Designing a nanobody against a bacterial PH domain-containing protein

The site on this PH domain-containing protein from Pseudomonadota posed a mixed chemical problem. Its strands and loops set greasy side chains, which favor burial, beside charged and polar groups, which are costly to bury without a partner. All structures and outcomes described here were computed, and none was tested experimentally.

The target sequence was: MPFDFKNATKTELKTEYDRIAKDMGDDQFFTKKELNFLPEVLGEGEQVLAFTSGLMDGNTWLITLTDRRIIFLDKGMVFGLKQSSISLDKVNAVSGETGIIFGSIKIEDGATQREIRNVLKKTVVKFVNKVRDALEARKSPASTNPGPAADVVSMLERLAALKTSGALTDAEFEMQKAKLLAG

The starting nanobody (VHH) was: QVQLVESGGGLVQAGGSLRLSCAASGATSSLEAVTWFRQAPGKEREFVAAVVFAGGMTTYLPSVKGRFTISRDNAKNTVYLQMSSLKPEDTAVYYCGGRSASSTSPGKEIDYWGQGTQVTVSS

Structure prediction before any mutation:
């Protein structure tokens, strides 16, 4: 069931974060300042699926997988919260390596590679698997969510813009419109 | 260099509780994770619990989950292992190990070791 991360109370957030941590194989995942800021970073309806932490570029980051992206949060002491993200649509590869206690995660987006070190072993495998599941879900959205209708509407809007610009004739537009509506 | 000193071990009856401390000194700013291990006589050293300082993530040996809690006091540079519902099989020398931020190899898990503290659980 979807959880309302943006509008949840502290108690509701803690309960949900504990549930996600347990799913990652950790019974006591305590909320940190980065996790408390996470709702401010999330978009409306965005769902947190997994999180881990580790060392990247000399700083320690909270790494969060959502249904849309991978978010990197670094609690800076002086200049506030640093953040960046990689849309799941831009992720080319994700991999993990493990030792006995710790491991690392690599995430590639075609332009850059990010390596996160000192990640707890259990979360490496779980996080990588959850990223792969999320990527697969985006390729073949099997949900009954109204996204298919929204996708058709978006395509029709683009098609109409092409007709208005003169890139398509009226006949070409009607043919493509019929094709989109037929499925 | 970082020095780690364990304390809080001792003799306790089964079902009892004990809190171990891992006090860090020296160049502690580079320390980013602490792990507790234990070693019973004639056995190999066994992972017990770890805390990664960033994000406060923890992990536990399955047989101690729900009975042991690892925590950190930033102000004292000390990591604790709270042990409850202790069993005779928890009898061991307990060690804390520290991981440095400068460690770059996944194969090197622990950069600093303490000397250990004895925990004995009587039936």
């Amino acid at each position: 069931m979807p959880f309302d991360f943006k509008n949840a109370t502290k108690t509701e957030l803690k309960t949900e974060y504990d549930r996600i941590a347990k799913d990652m194989g950790d019974d006591q995942f305590f909320t940190k300042k980065e996790l408390n800021f996470l709702p401010e970073v999330l978009g409306e309806g965005e769902q947190v699926l997994a999180f881990t932490s580790g060392l990247m570029d000399g700083n320690t980051w909270l790494i969060t997988l959502t249904d849309r992206r991978i978010i990197f949060l670094d609690k800076g002491m002086v200049f506030g919260l640093k953040q960046s993200s990689i849309s799941l649509d831009k992720v080319n590869a994700v991999s993990g390596e493990t030792g006995i206690i710790f491991g690392s995660i690599k995430i590639e987006d075609g332009a850059t590679q990010r390596e996160i070190r000192n990640v707890l072993k259990k979360t490496v495998v779980k996080f990588v698997n959850k990223v792969r599941d999320a990527l697969e879900a985006r390729k073949s959205p099997a949900s009954t969510n109204p996204g298919p209708a929204a996708d058709v509407v978006s395509m029709l809007e683009r098609l109409a813009a092409l007709k208005t610009s003169g890139a398509l004739t009226d006949a070409e537009f009607e043919m493509q419109k019929a094709k989109l509506l037929a499925g | 260099q970082v020095q780690l000193v364990e304390s809080g071990g001792g003799l306790v009856q089964a079902g009892g509780s004990l809190r171990l401390s891992c006090a860090a000194s020296g160049a502690t700013s580079s320390l980013e994770a602490v792990t507790w291990f234990r070693q019973a006589p004639g056995k190999e050293r066994e992972f017990v619990a770890a805390v990664v300082f960033a994000g406060g993530m923890t992990t536990y040996l399955p047989s101690v989950k729900g009975r042991f809690t690892i925590s950190r006091d930033n102000a004292k540079n000390t990591v604790y292992l709270q042990m409850s519902s202790l069993k005779p099989e928890d009898t061991a020398v307990y060690y804390c190990g520290g991981r440095s931020a400068s460690s770059t190899s996944p194969g090197k898990e622990i950069d600093y070791w303490g000397q250990g503290t004895q925990v004995t659980v009587s039936s």

Residues are numbered sequentially along each chain, not by an antibody scheme. Substitutions were always in the binder, and each variant was built on and compared with the current lead, initially the starting design.

The first variant had tryptophan in place of Ala33 in CDR1 and proline in place of Glu109 in CDR3. Ala33 had rested on target Phe102, while Glu109 lay along the target's Gly99 to Phe102 and hydrogen-bonded to the backbone of Ile100, Ile101 and Phe102. The variant was predicted to bind worse and had no reliable pose. Proline cannot reproduce those side-chain bonds, a plausible cause, although the bulky tryptophan may have contributed.

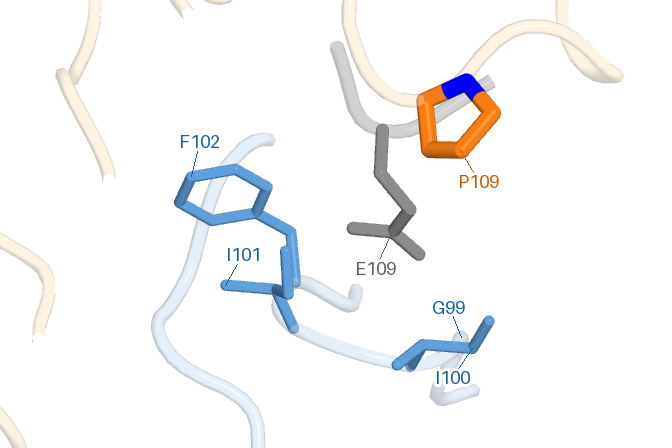
Proline in place of Glu109, laid onto the earlier pose by target Gly99 to Phe102, with the old side chain gray, the new one orange and target residues blue. Dashes in these pictures mark polar contacts in a single prediction; the text follows the consensus of the predictions, so the two can differ.

Next came serine in place of Thr58 in CDR2 and tryptophan in place of Glu109. Thr58 had hydrogen-bonded to target Asp26 and Gln28, and Glu109 to the same stretch of backbone as before. This pair underperformed in silico, leaving the binder's placement uncertain. The shared loss of Glu109 suggested that the target backbone needed a hydrogen-bond acceptor, though neither variant isolated that change.

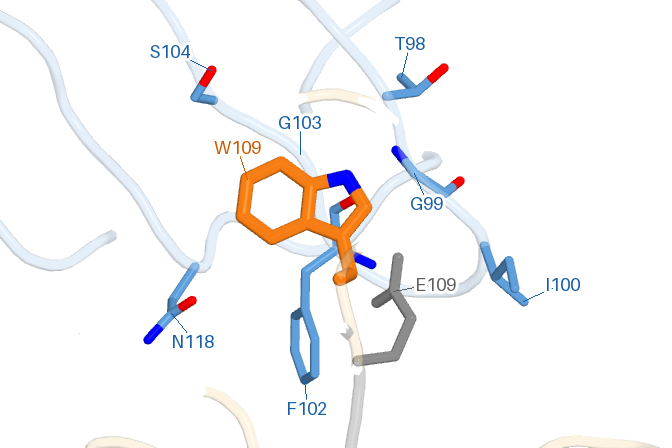
Tryptophan in place of Glu109, near target Gly99, Ile100 and Phe102.

Another variant altered CDR3, with glutamine in place of Arg99 and tyrosine in place of Thr104. Arg99 had touched target Phe102 and hydrogen-bonded to Asn118, while Thr104 only grazed target Arg117. The pair was predicted to be beneficial and became the current lead. Gln99 kept the bond to Asn118, and Tyr104 made no lasting contact. The pose shifted: binder Glu32 gained a salt bridge to target Arg117, and binder Ala50 and Val52 replaced Ala33 against target Phe102. Removing a positive charge near Arg117 may have helped, but the two substitutions were not separated.

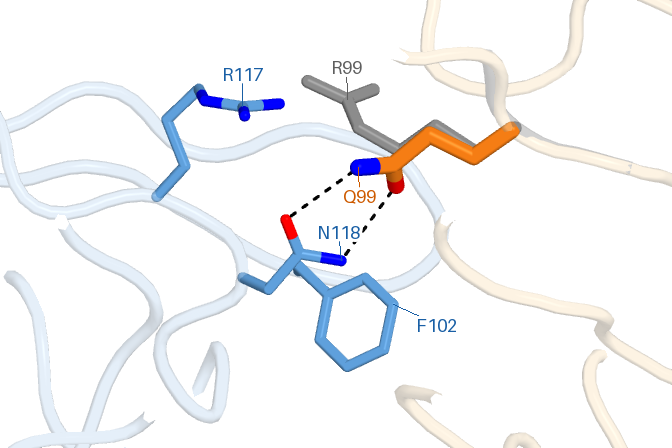
Glutamine in place of Arg99, with the old binder laid onto the new pose beside target Phe102, Arg117 and Asn118.

Tyrosine was then tried in place of Val52, a CDR2 residue that now sat against target Phe102 and Asn118. Predicted binding was far worse, and no dependable pose emerged. The space that held valine was probably too tight for a rigid aromatic ring.

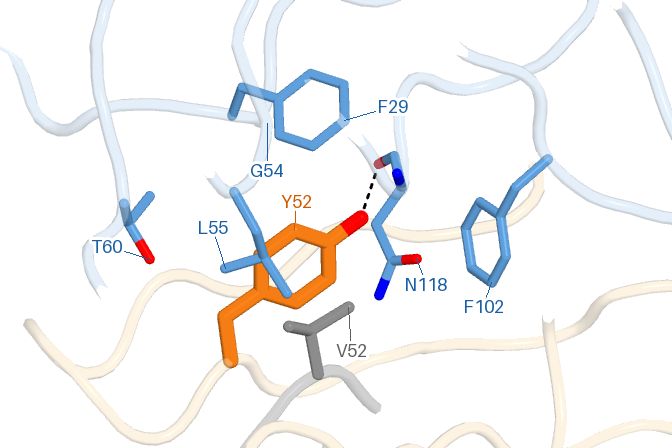
Tyrosine in place of Val52, among target Leu55, Phe102 and Asn118.

A broader variant combined aspartate in place of Glu32, leucine in place of Met57, serine in place of Ala101 and threonine in place of Ile110. On the target, Glu32 had touched Leu55 and paired with Arg117, Met57 had touched Phe30 and Phe102, and Ile110 had touched Ile101. Binder Ala101 had no stable contact. The combination outperformed the current lead in silico and replaced it. Asp32 kept both of the glutamate's interactions, Leu57 stayed on Phe30, and Thr110 only brushed Ile101. The backbone of Ser101 gained a hydrogen bond to target Arg117, and binder Ala33 returned to Phe102. Better polar pairing around Arg117 was one possible reason, with no single substitution clearly responsible.

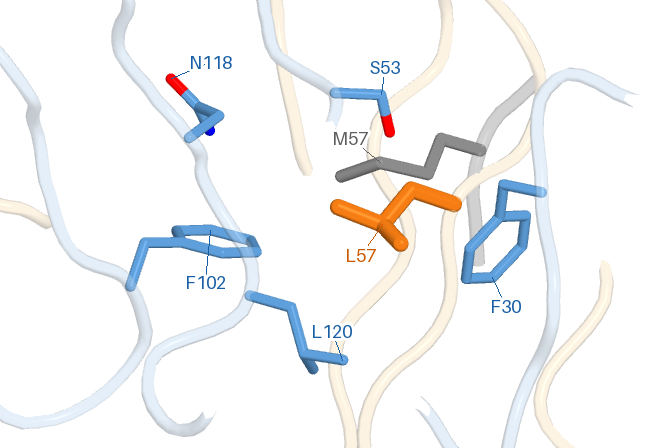
Leucine in place of Met57, near target Phe30 and Phe102.

Proline in place of Asp32 was paired with tryptophan in place of Tyr104. Asp32 had supplied the Leu55 contact and the salt bridge to target Arg117, on which Tyr104 had also come to rest. The pair was predicted to be strongly deleterious. Pro32 made no salt bridge and scarcely reached Leu55, Trp104 lay on the target's Phe102 to Ser104, and binder Ala33 and Thr59 lost Phe102. Depriving Arg117 of both partners probably outweighed the new packing.

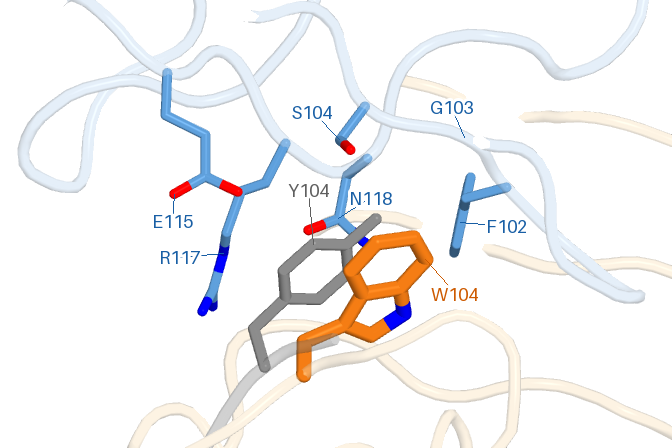
Tryptophan in place of Tyr104, near target Phe102, Ser104 and Arg117.

A further variant carried glutamate in place of Asp32, glycine in place of Ala50, tyrosine in place of Ala54 and tryptophan in place of Ser100. Asp32 had engaged target Leu55 and Arg117, Ala50 had touched target Phe102, the backbone of Ala54 had bonded to target Thr60, and Ser100 had skimmed Arg117. It underperformed badly in silico and could not be placed with confidence. Earlier leads had tolerated Glu32, so crowding by the new rings or lost packing at Ala50 seemed likelier causes.

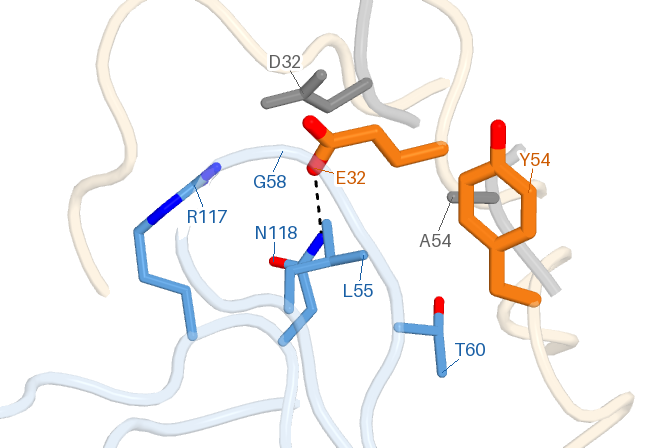
Tyrosine in place of Ala54 and glutamate in place of Asp32, near target Leu55, Thr60 and Arg117.

The following variant had threonine in place of Asp32, leucine in place of Ala33, valine in place of Thr35 and aspartate in place of Thr58. The old residues had met target Leu55 and Arg117, Phe102, Ile101 and Gln28, respectively. It was predicted to bind much worse, with no trustworthy pose. Threonine cannot form the salt bridge, but any of the other substitutions could have shared the blame.

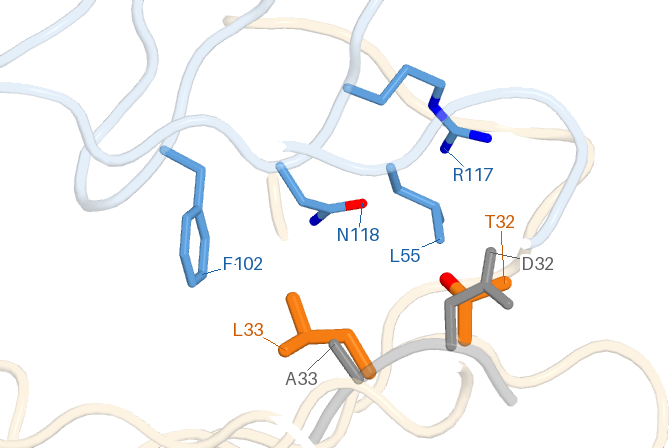
Leucine in place of Ala33 and threonine in place of Asp32, near target Leu55, Phe102 and Arg117.

Glutamine in place of Pro106 changed a CDR3 residue that had leaned on target Glu97. The prediction was for worse binding. Gln106 found no steady partner, binder Val52 lost target Leu55, and binder Ser101 lost its bond to Arg117. These wider losses suggested that proline's rigidity helped hold the loop in position.

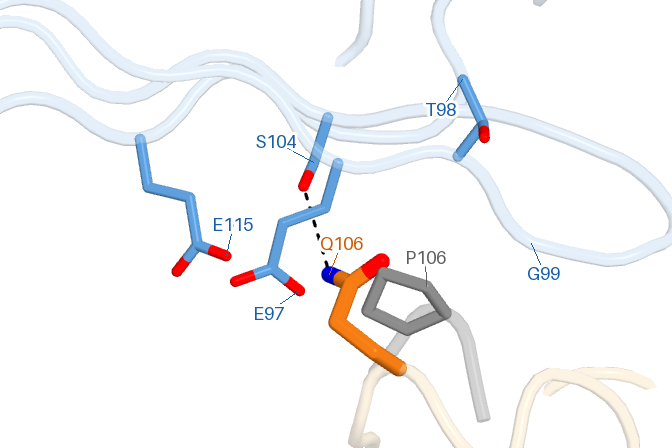
Glutamine in place of Pro106, near target Glu97.

In CDR2, methionine in place of Leu57 was combined with phenylalanine in place of Thr58. Leu57 had touched target Phe30, and Thr58 had hydrogen-bonded to target Gln28. The result was predicted to be neutral, so the current lead stayed. Met57 moved to target Ser53 and Gly54, and target Leu120 was grazed by Phe58 and contacted by binder Thr59. The Gln28 bonds, the Ser101 bond to Arg117 and the Ala33 contact disappeared, suggesting that these were replaceable.

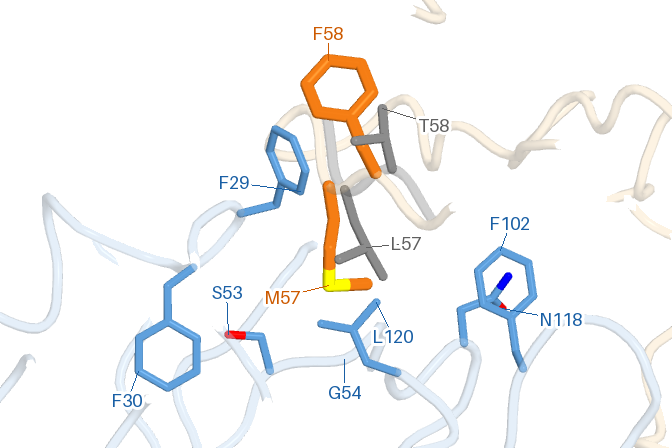
Methionine in place of Leu57 and phenylalanine in place of Thr58, near target Phe30, Ser53, Gly54 and Leu120.

Tyrosine in place of Gln99 altered the side chain that hydrogen-bonded to target Asn118. This substitution was predicted to be highly deleterious and gave no convincing pose. Arginine and glutamine, both flexible, had each made that bond, whereas a stiff ring probably could not fit and reach the same partner.

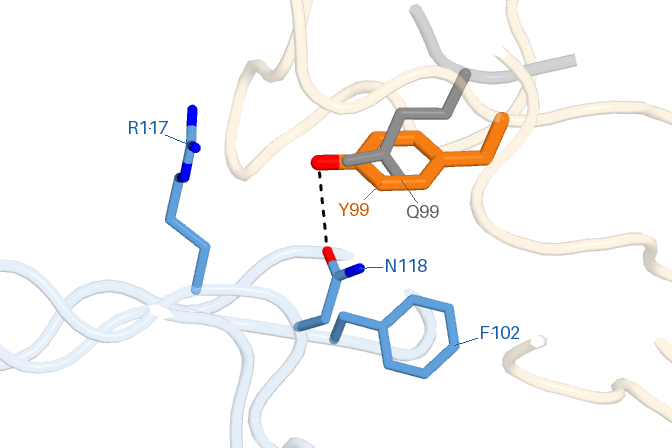
Tyrosine in place of Gln99, beside target Phe102, Arg117 and Asn118.

Methionine was then put in place of both Ala33 and Val52. Each had touched target Phe102, and Val52 also met Leu55 and Asn118. The variant performed about as well as the current lead in silico and was not kept. Met33 stayed on Phe102, while Met52 reached target Phe29, Gly54, Thr60 and Asn118. Binder Leu57 gained packing, but Thr35 lost target Ile101 and Thr58 lost Gln28. Flexible chains apparently could be accommodated, with gains offset by losses.

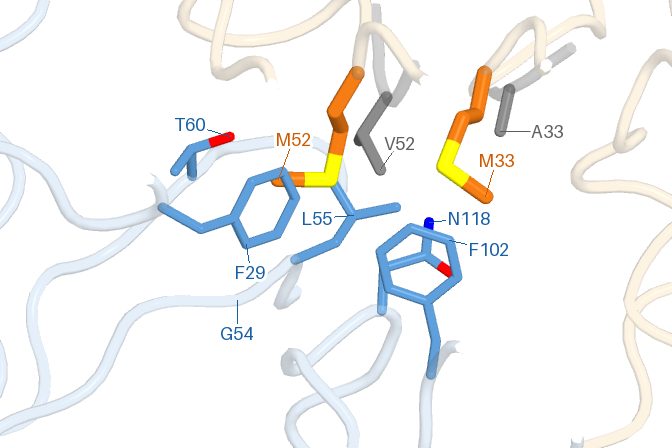
Methionine in place of Val52 and Ala33, near target Phe29, Thr60, Phe102 and Asn118.

Phenylalanine in place of Val52 came with valine in place of Tyr104. Val52 had nestled against target Leu55, Phe102 and Asn118, and Tyr104 against Arg117. The variant fell far behind in silico, and its pose was unresolved. This echoed tyrosine at position 52, although removing the ring at 104 may also have mattered.

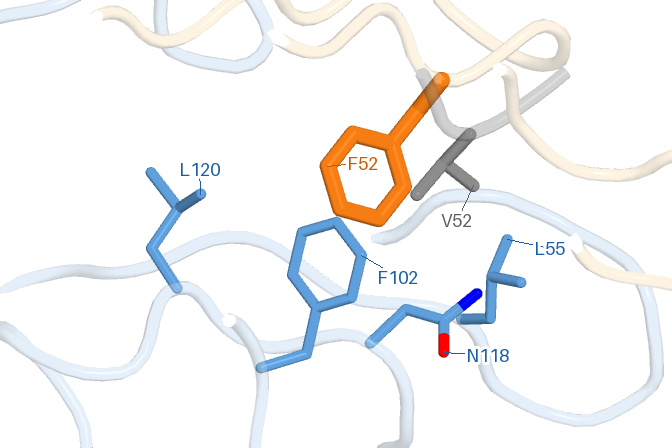
Phenylalanine in place of Val52, among target Leu55, Phe102 and Asn118.

Glycine in place of Phe53 removed a CDR2 side chain that had no steady hold on the target. This variant was predicted to bind better and became the current lead. Gly53 only skimmed target Leu55 and Thr60, but binder Val52 and Leu57 gained target Phe29, and Leu57 also reached Thr31. Binder Ala33 lost Phe102, and the backbone bonds from Ala54 to target Thr60 and from Thr58 to target Gln28 were lost too. Less bulk or a more pliable backbone probably let CDR2 settle differently.

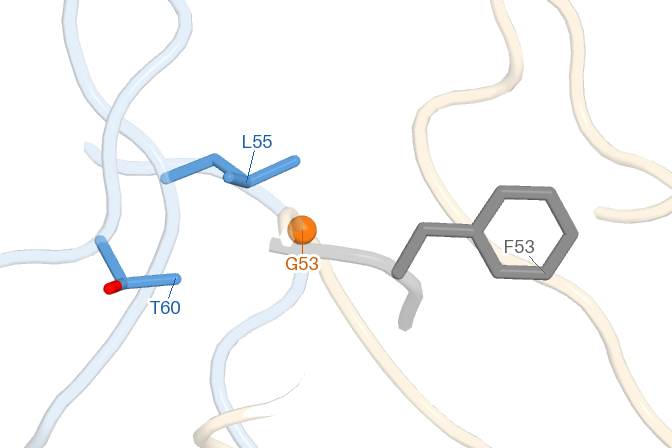
Glycine in place of Phe53, near target Leu55 and Thr60.

Alanine in place of Gly53 added a methyl group where the binder had lightly touched target Leu55 and Thr60. It underperformed in silico. Ala53 made no lasting contact, and although the Ala33 and Ala54 contacts returned, Val52 lost target Phe29 and Glu109 lost its packing on Phe102. This partial reversal suggested that the benefit depended on glycine's backbone freedom or its complete lack of a side chain.

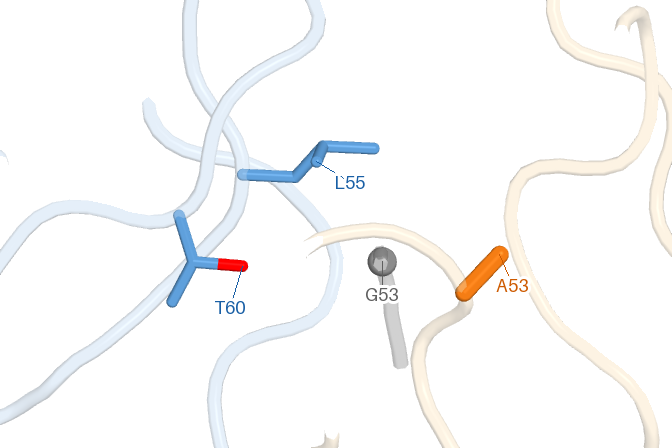
Alanine in place of Gly53, near target Leu55 and Thr60.

Glycine in place of Ala54 trimmed the neighboring CDR2 residue, which no longer had a stable target contact. Predicted binding was essentially unchanged, and the current lead was retained. Gly54 also stayed clear of the target, so the methyl group apparently mattered little.

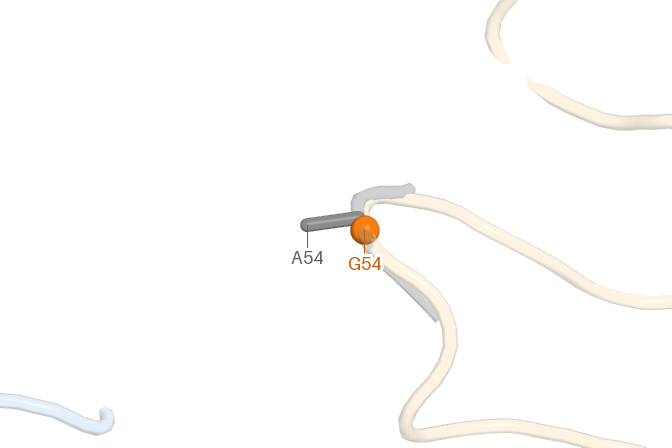
Glycine in place of Ala54, with no target residue close enough to be drawn.

The best design overall carried Asp32, Gly53, Leu57, Gln99, Ser101, Tyr104 and Thr110. It was predicted to bind far better than the start, with moderate confidence in the modelled interface.

Its sequence was: QVQLVESGGGLVQAGGSLRLSCAASGATSSLDAVTWFRQAPGKEREFVAAVVGAGGLTTYLPSVKGRFTISRDNAKNTVYLQMSSLKPEDTAVYYCGGQSSSSYSPGKETDYWGQGTQVTVSS

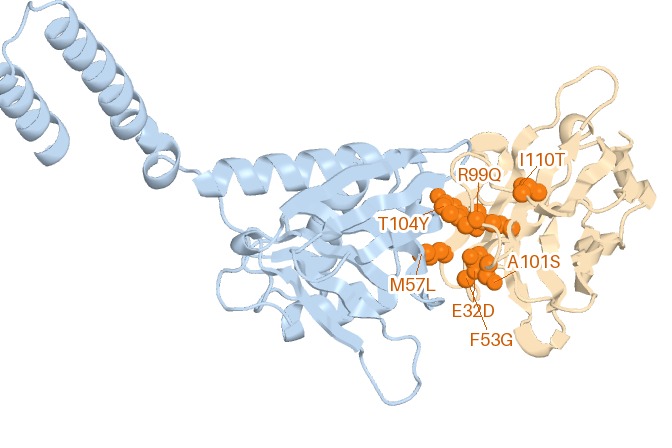
The whole final complex, with the target pale blue, the binder pale orange and side chains that differ from the start as orange spheres.

Taken together, the predictions favored a binder that covered target Ile101 with framework Phe37 and Phe47 and offered Glu109 to the target backbone from Ile100 to Phe102. They favored an acid at binder position 32 for target Arg117, a flexible polar residue at 99 for target Asn118, and proline at 106 against target Glu97. Tyr104 lay on Arg117, though its own contribution was never isolated. In CDR2 they favored a nonaromatic hydrophobic residue at 52 near target Leu55 and Phe102, glycine at 53, and leucine or methionine at 57, where leucine covered the target's Phe29 to Thr31. They argued against aromatic rings at 52 or 99 and, less directly, against giving up the acids at 32 and 109.